The target is the anti-sigma factor antagonist from Eubacteriales.

Target sequence: MPVETQLNVKTRDAGGKTLIFDLSGDLTRQGEEEMISSYTLASRRGTIKFIYNFARVGDINSTGIAILIGIISEARKSNNQKIIVCNLNPHYEKVFKMVGLPKYIEIVSEEKQALEDRV

Starting binder sequence: SESERDERRARRLILFIEIVRERLKATGDEEKREYLKALIREGEEELVELLRAFRDAGDEGTLEFLLARYAQLTGDERAVRRVVARVEQ

Here is the predicted structure of the unmutated complex.
């Protein structure tokens, strides 16, 4: 039985009010505080572009997606914030699309694409 | 507080379930529908655990509010009754 790995969030400042969130571990209930607190701090500090890097994320369950949806909901209230997700494995890319997340966020393959200035 | 965090967790789960249920209504592919149903069930399991915590703490106001929210957003009496029954177990 696989053991759930604690979620860790590390940030990298990419300039232009853009922050990269390097996620590692499992995106489940236990990751809520790290996800929410890092988003909230960045939002209060004026971040406009939020890039979530999933390269080191293991399992994602329904609660993990709900956490992300909560962040998306808050970002939409701010009117000027953009959420971008990159480096999803094919399974979770399919899941995110099936749930309908592309209506609310941009999903790109790699971090380089997330950093590009797109209209 | 832990109670405030639990309430926010429950609200996020309710929103997640609403979004997935809307996708389920729009999806005709049975394989995709079965997967979306499994996501809803997983989310409801977590929701029930949170609701039980409010019941056990005697916080009937928050429990009733969250159940009403769930009923309002899903519009599905059968789903609401299922959740209520599990909370009462």
């Amino acid at each position: 039985m696989p053991v759930e790995t604690q979620l860790n969030v590390k940030t990298r400042d990419a300039g232009g009010k853009t922050l990269i969130f390097d996620l590692s571990g499992d995106l489940t209930r236990q990751g809520e505080e790290e996800m929410i607190s890092s988003y909230t701090l960045a939002s209060r500090r004026g971040t406009i572009k939020f890039i979530y890097n999933f390269a080191r994320v293991g399992d994602i369950n329904s609660t993990g997606i709900a956490i992300l949806i909560g962040i998306i909901s808050e970002a939409r209230k701010s009117n000027n914030q953009k959420i971008i997700v990159c480096n999803l494995n094919p399974h979770y890319e399919k899941v995110f699309k099936m749930v309908g997340l592309p209506k609310y966020i941009e999903i790109v393959s790699e971090e380089k694409q997330a950093l590009e200035d797109r209209v | 507080s832990e109670s405030e965090r639990d309430e926010r967790r429950a609200r996020r789960l309710i929103l997640f379930i609403e979004i997935v249920r809307e996708r389920l209504k729009a999806t005709g592919d049975e394989e995709k529908r079965e997967y979306l149903k499994a996501l809803i069930r997983e989310g409801e399991e977590e929701l029930v655990e949170l609701l039980r915590a409010f019941r056990d703490a005697g916080d009937e106001g928050t429990l009733e509010f969250l159940l009403a929210r769930y009923a309002q957003l899903t519009g599905d009496e059968r789903a609401v009754r299922r959740v209520v029954a599990r909370v009462e177990q």

All structures and outcomes here are computed predictions, and none has been tested by experiment.

## Candidate 1: I19F and R23I

Bottom line on I19F with R23I: much poorer predicted binding than the starting design. In the starting binder, I19 rests against the target's I69, while R23 hydrogen-bonds to the backbone of target M98 and lies along V99 and G100. Isoleucine cannot make that hydrogen bond, and phenylalanine needs more room. Either could matter, but the candidate has no reliable placement to inspect. The starting design remains the current lead.

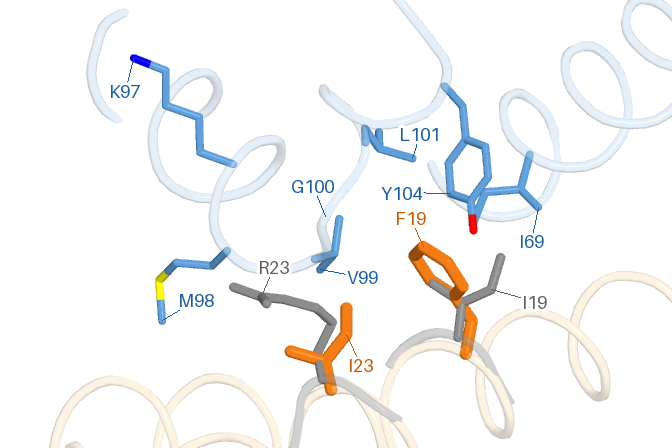
I19F and R23I near target I69, M98, V99 and G100, with old side chains gray, new ones orange and target residues blue. Here and below, any dashes link polar atoms that lie close in one sampled model; only those that persist from model to model count as bonds in the text.

## Candidate 2: R12F and Y35S

Consider R12F with Y35S, which is predicted to worsen binding greatly. Binder R12 forms a salt bridge with target E32 and contacts I36, A66 and G70, while binder Y35 covers target V95 and M98. The mutations remove a positive charge from the first helix and an aromatic surface from the second. No dependable complex emerges, so their effects cannot be separated.

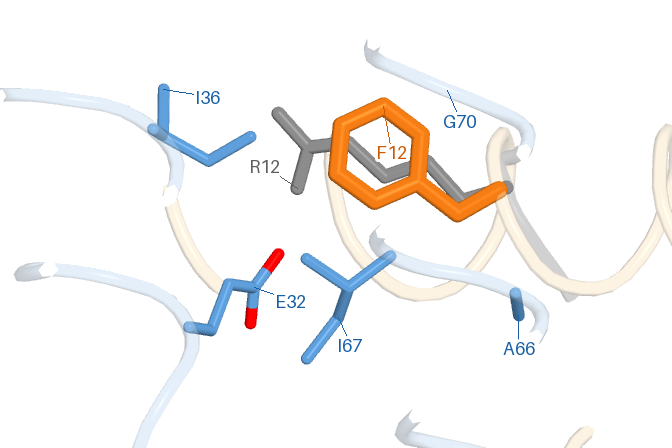
R12F beside target E32, I36, A66 and G70.

## Candidate 3: E30P and L50A

I'd call E30P with L50A a loser for predicted binding. Binder position 30 has no persistent target contact before or after, and alanine gives up only L50's glancing touch on target R29. Binder R9 also stops packing against target E32. These small changes explain little, though proline may disturb the second helix.

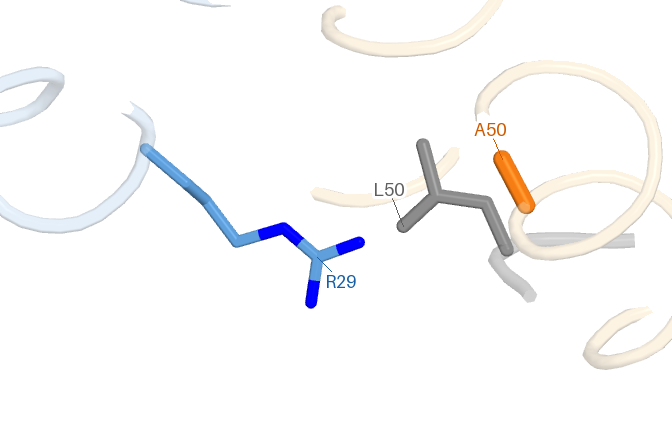
L50A near target R29.

## Candidate 4: F16V and R23L

The binder is altered by F16V and R23L. Its predicted grip on the target is thereby loosened sharply, with no trustworthy binding arrangement left. Binder F16 spreads across target S62, I65, A66 and I69, a surface that valine is probably too short to cover. Leucine also removes R23's ability to hydrogen-bond to the target backbone, so either mutation may be responsible.

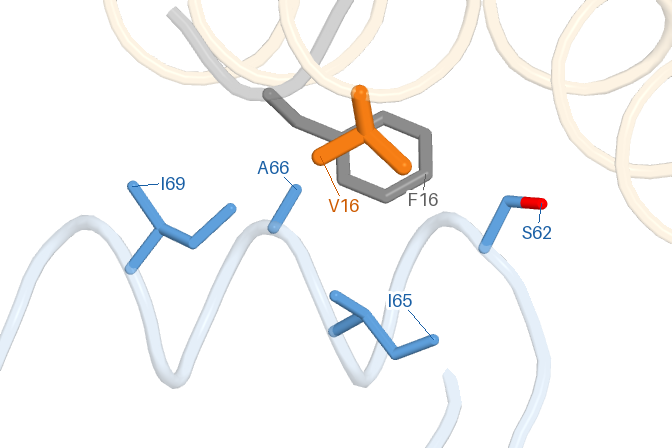
F16V against target S62, I65, A66 and I69.

## Candidate 5: L36W and L50W

Swapping in L36W and L50W is expected to leave a far weaker binder. In the current lead, L36 contacts target M98 and L50 just brushes target R29. The much bulkier tryptophans may crowd the interface or the binder's own fold, though the candidate's position is too uncertain to tell.

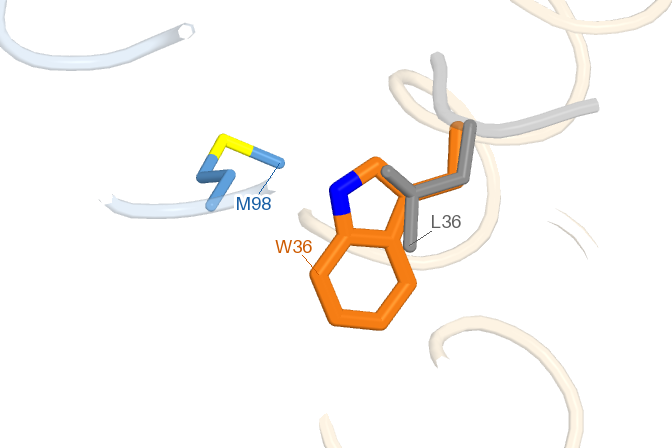
L36W next to target M98.

## Candidate 6: I19M and R23Q

In the I19M and R23Q variant, predicted binding is stronger than in the current lead. Binder M19 keeps the contact with target I69 and also reaches V99, L101 and Y104. Its long, flexible side chain plausibly fits this hydrophobic patch better than branched isoleucine. Binder Q23 stays against target V99 and G100 without the hydrogen bond to M98, which therefore appears dispensable. Binder L36 also loses touch with M98. Both mutations carry forward in the new lead.

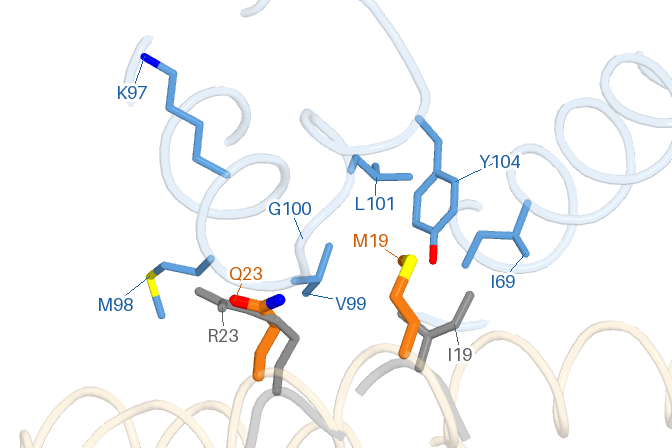
I19M and R23Q among target I69, M98, V99, G100, L101 and Y104.

## Candidate 7: Q23F and E46D

Bottom line on Q23F with E46D: far poorer predicted binding, and no credible docked structure. A rigid ring replaces binder Q23 over target V99 and G100, while aspartate shortens the side chain that forms a salt bridge with target R29. Every hydrophobic replacement at 23 so far accompanies an unreliable complex, but always alongside another mutation.

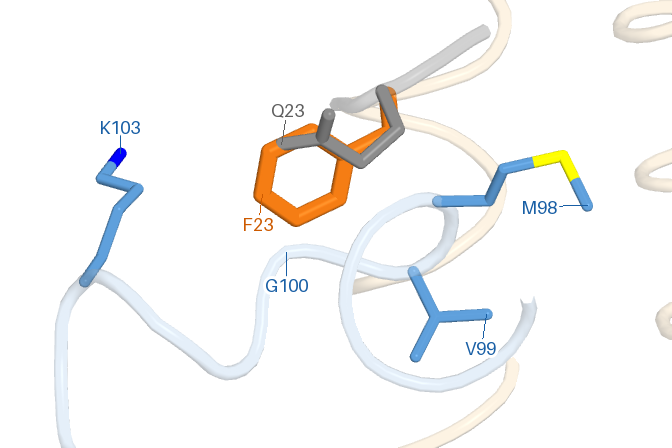
Q23F near target M98, V99, G100 and K103.

## Candidate 8: M19F and Q23E

Consider M19F with Q23E, which worsens modelled binding considerably. Binder F19 still contacts target I69, L101 and Y104, but trades V99 for G100. Binder E23 keeps the packing of Q23 and adds a salt bridge to target K103. Elsewhere, binder L36 gains target V99 and E46 hydrogen-bonds to T63, while V20 loses V99 and R12 loses A66 and G70. The ring may be shifting the first helix, which would also fit candidate 1.

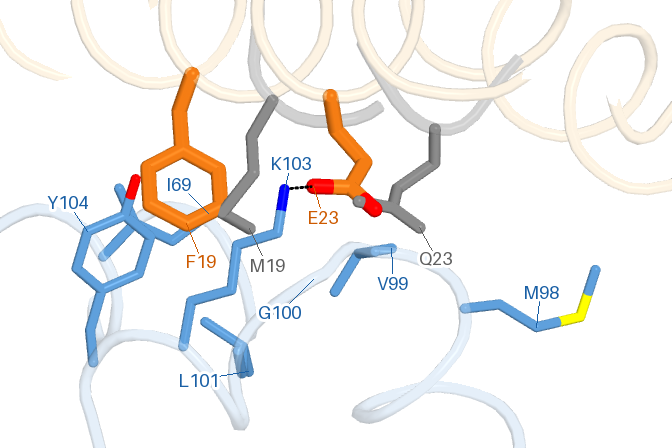
M19F and Q23E with target I69, V99, G100, L101, K103 and Y104.

## Candidate 9: M19N and K32F

I'd call M19N with K32F a heavy loser for predicted binding. The binder docks differently: N19 hydrogen-bonds to target T63 and touches A66, away from methionine's hydrophobic patch. Binder position 32 leaves target M98, and its new ring lies against I69, I72, S73, R76 and Y104. Polar asparagine likely suits the patch poorly, and the added phenylalanine may encourage the rearrangement.

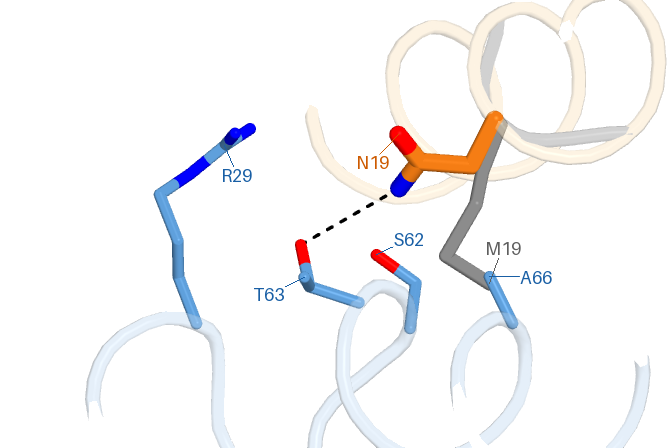
M19N near target S62, T63 and A66, with the old binder laid onto the new pose.

## Candidate 10: F16Y and Q23R

The binder is altered by F16Y and Q23R. Its predicted hold on the target is thereby loosened. Binder Y16 covers the same target residues as phenylalanine: S62, I65, A66 and I69. Binder R23 regains the hydrogen bond to the backbone of target M98, and L36 meets M98 again. The contacts do not explain the decline, and candidate 6 remains the current lead.

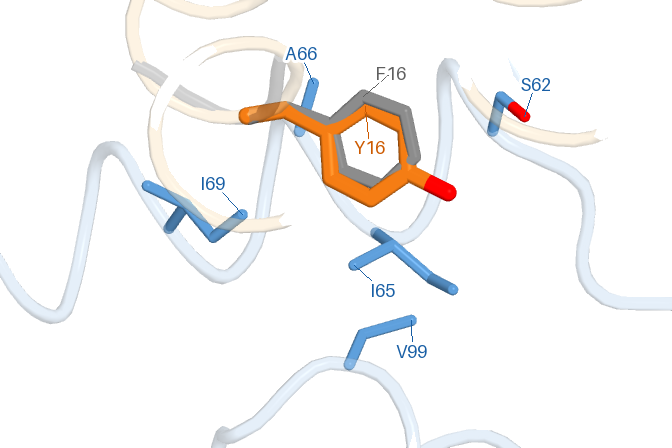
F16Y beside target S62, I65, A66, I69 and V99.

## Candidate 11: R9Q and L15P

Swapping in R9Q and L15P should, by prediction, leave a much weaker binder. Binder Q9 gives up the salt bridge to target E32, but escapes the like charge of R29 and hydrogen-bonds to E32 and the R29 backbone. Binder R8 picks up a salt bridge to E32. L15 only grazes target I69 and S73, so proline's likelier cost is distortion of the first helix. Consistent with that, binder R12 loses target G70 and M19 loses Y104, although R9Q may contribute.

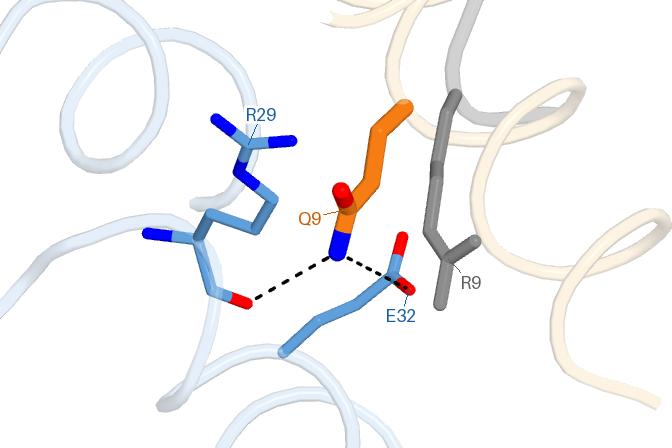
R9Q facing target R29 and E32.

## Candidate 12: F16Y and Y35D

In the F16Y and Y35D variant, the modelled bond with the target is stronger than in the current lead. Binder D35 gives up target V95, keeps M98 and forms a salt bridge with K94. Binder Y16 retains target S62, I65 and I69 while exchanging A66 for V99. Binder L13 now meets target S62, L36 meets M98, and E46 hydrogen-bonds to T63.

Since F16Y also appears in candidate 10, its value may depend on its partner mutation. The new charge pair is a plausible benefit, though Y35D is never tested alone. Both mutations enter the current lead.

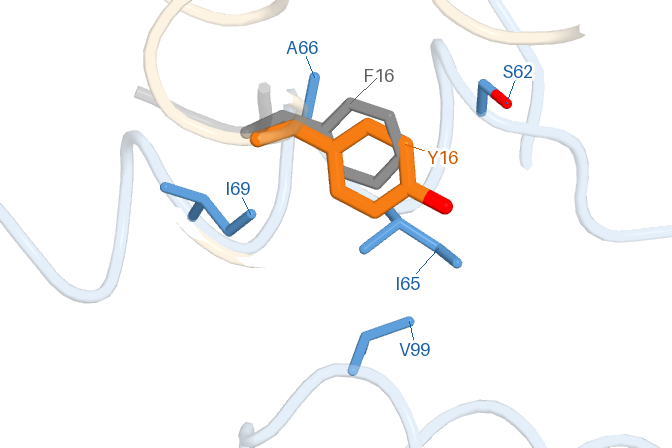
F16Y with target S62, I65, A66, I69 and V99.

## Candidate 13: L15I and E46L

Bottom line on L15I with E46L: predicted binding essentially unaffected. Binder I15 contacts target I69 as leucine does in the current lead. Binder L46 loses the hydrogen bond to target T63 and only skims S62 and T63. Binder Y16 gains a hydrogen bond to S62, while L13 loses S62 and D35 loses its salt bridge to K94. The changes may offset each other, or the lost contacts may matter little. Neither mutation is kept.

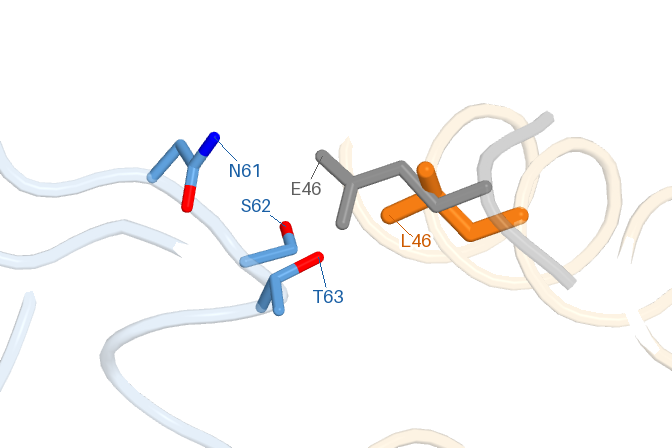
E46L near target N61, S62 and T63.

## Candidate 14: G43A and L50T

Consider G43A with L50T, which is predicted to improve binding. Binder G43 has only slight contact with target S62, whereas A43 hydrogen-bonds to it through the binder's backbone. Alanine favors helices more than glycine and may steady this segment. Binder T50 replaces a faint touch on target R29 with a hydrogen bond. Binder R5 also gains a salt bridge to target E33, and R9 reaches T63. The pair shares the credit and joins the current lead.

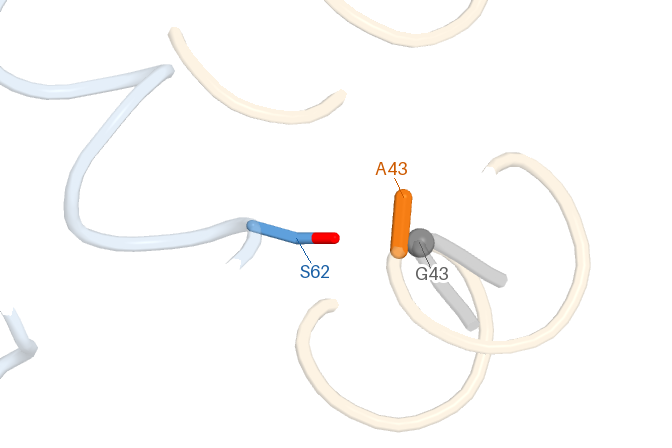
G43A next to target S62.

## Candidate 15: E42K and T50I

I'd call E42K with T50I a loser for expected binding. Binder K42 loses glutamate's hydrogen bond to target S62 and hardly reaches that residue. Binder I50 has no hydroxyl and loses target R29, while R9 loses T63. New bonds from binder E2 to R29 and from E46 to the T63 backbone apparently do not compensate. This polar part of the target seems to prefer hydrogen-bond acceptors at 42 and 50.

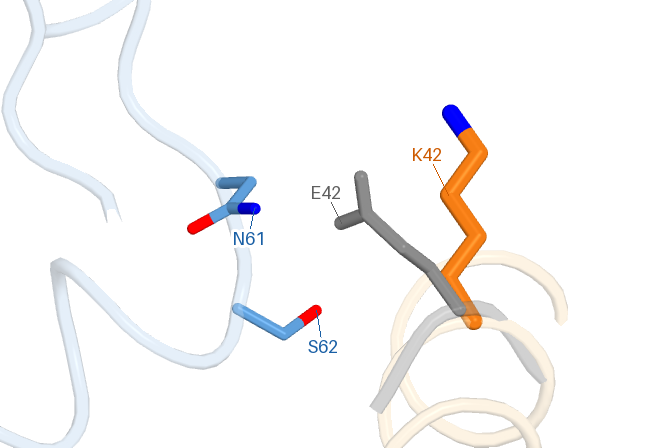
E42K near target N61 and S62.

## Candidate 16: I17L and K25R

The binder is altered by I17L and K25R. Its predicted grip stays about as it was. Both mutations are conservative, and neither position has lasting target contact before or after. Binder R5 loses its salt bridge to target E33 and M19 loses V99, with little apparent cost. The current lead is unchanged.

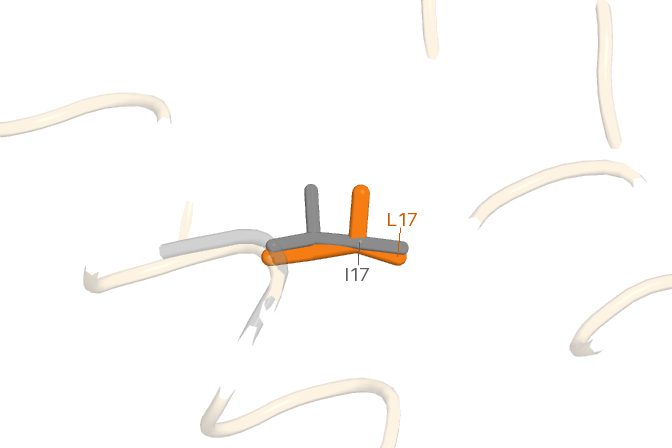
I17L, with no target residue close enough to be drawn.

## What the target wants

Candidate 14 is the best design overall, carrying F16Y, I19M, R23Q, Y35D, G43A and L50T. Its predicted binding is far better than that of the starting design, and its interface is modelled with confidence.

Final binder sequence: SESERDERRARRLILYIEMVREQLKATGDEEKREDLKALIREAEEELVETLRAFRDAGDEGTLEFLLARYAQLTGDERAVRRVVARVEQ

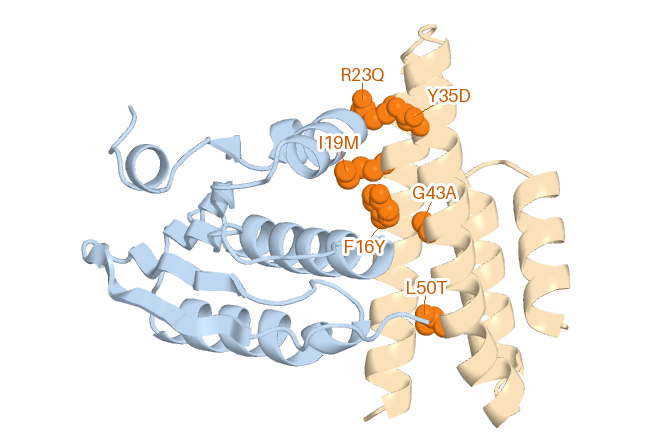
The final complex, with the target pale blue, the binder pale orange and side chains that differ from the start as orange spheres.

The predictions favor a hydrophobic center: an aromatic residue at binder position 16 over target I65 and I69, and flexible methionine at 19 reaching I69, V99, L101 and Y104. Binder V20, K32, L36 and L39 complete the packing around target V95, M98 and V99, with polar glutamine at 23 lying over V99 and G100.

Around that center, they favor complementary charges and hydrogen bonds. Binder R9 and R12 pair with target E32, E42 and the backbone of A43 engage S62, and T50 bonds to R29. The links from binder D35 to target K94, R5 to E33 and E46 to T63 look more expendable, since each can be lost with little net change.

The predictions argue against proline in the helices, a small residue at 16, phenylalanine or asparagine at 19, hydrophobic residues at 23, tryptophan at 36 or 50, and removing the charge at 12 or reversing it at 42. Every mutation is tested in a pair, so each of these preferences remains an inference.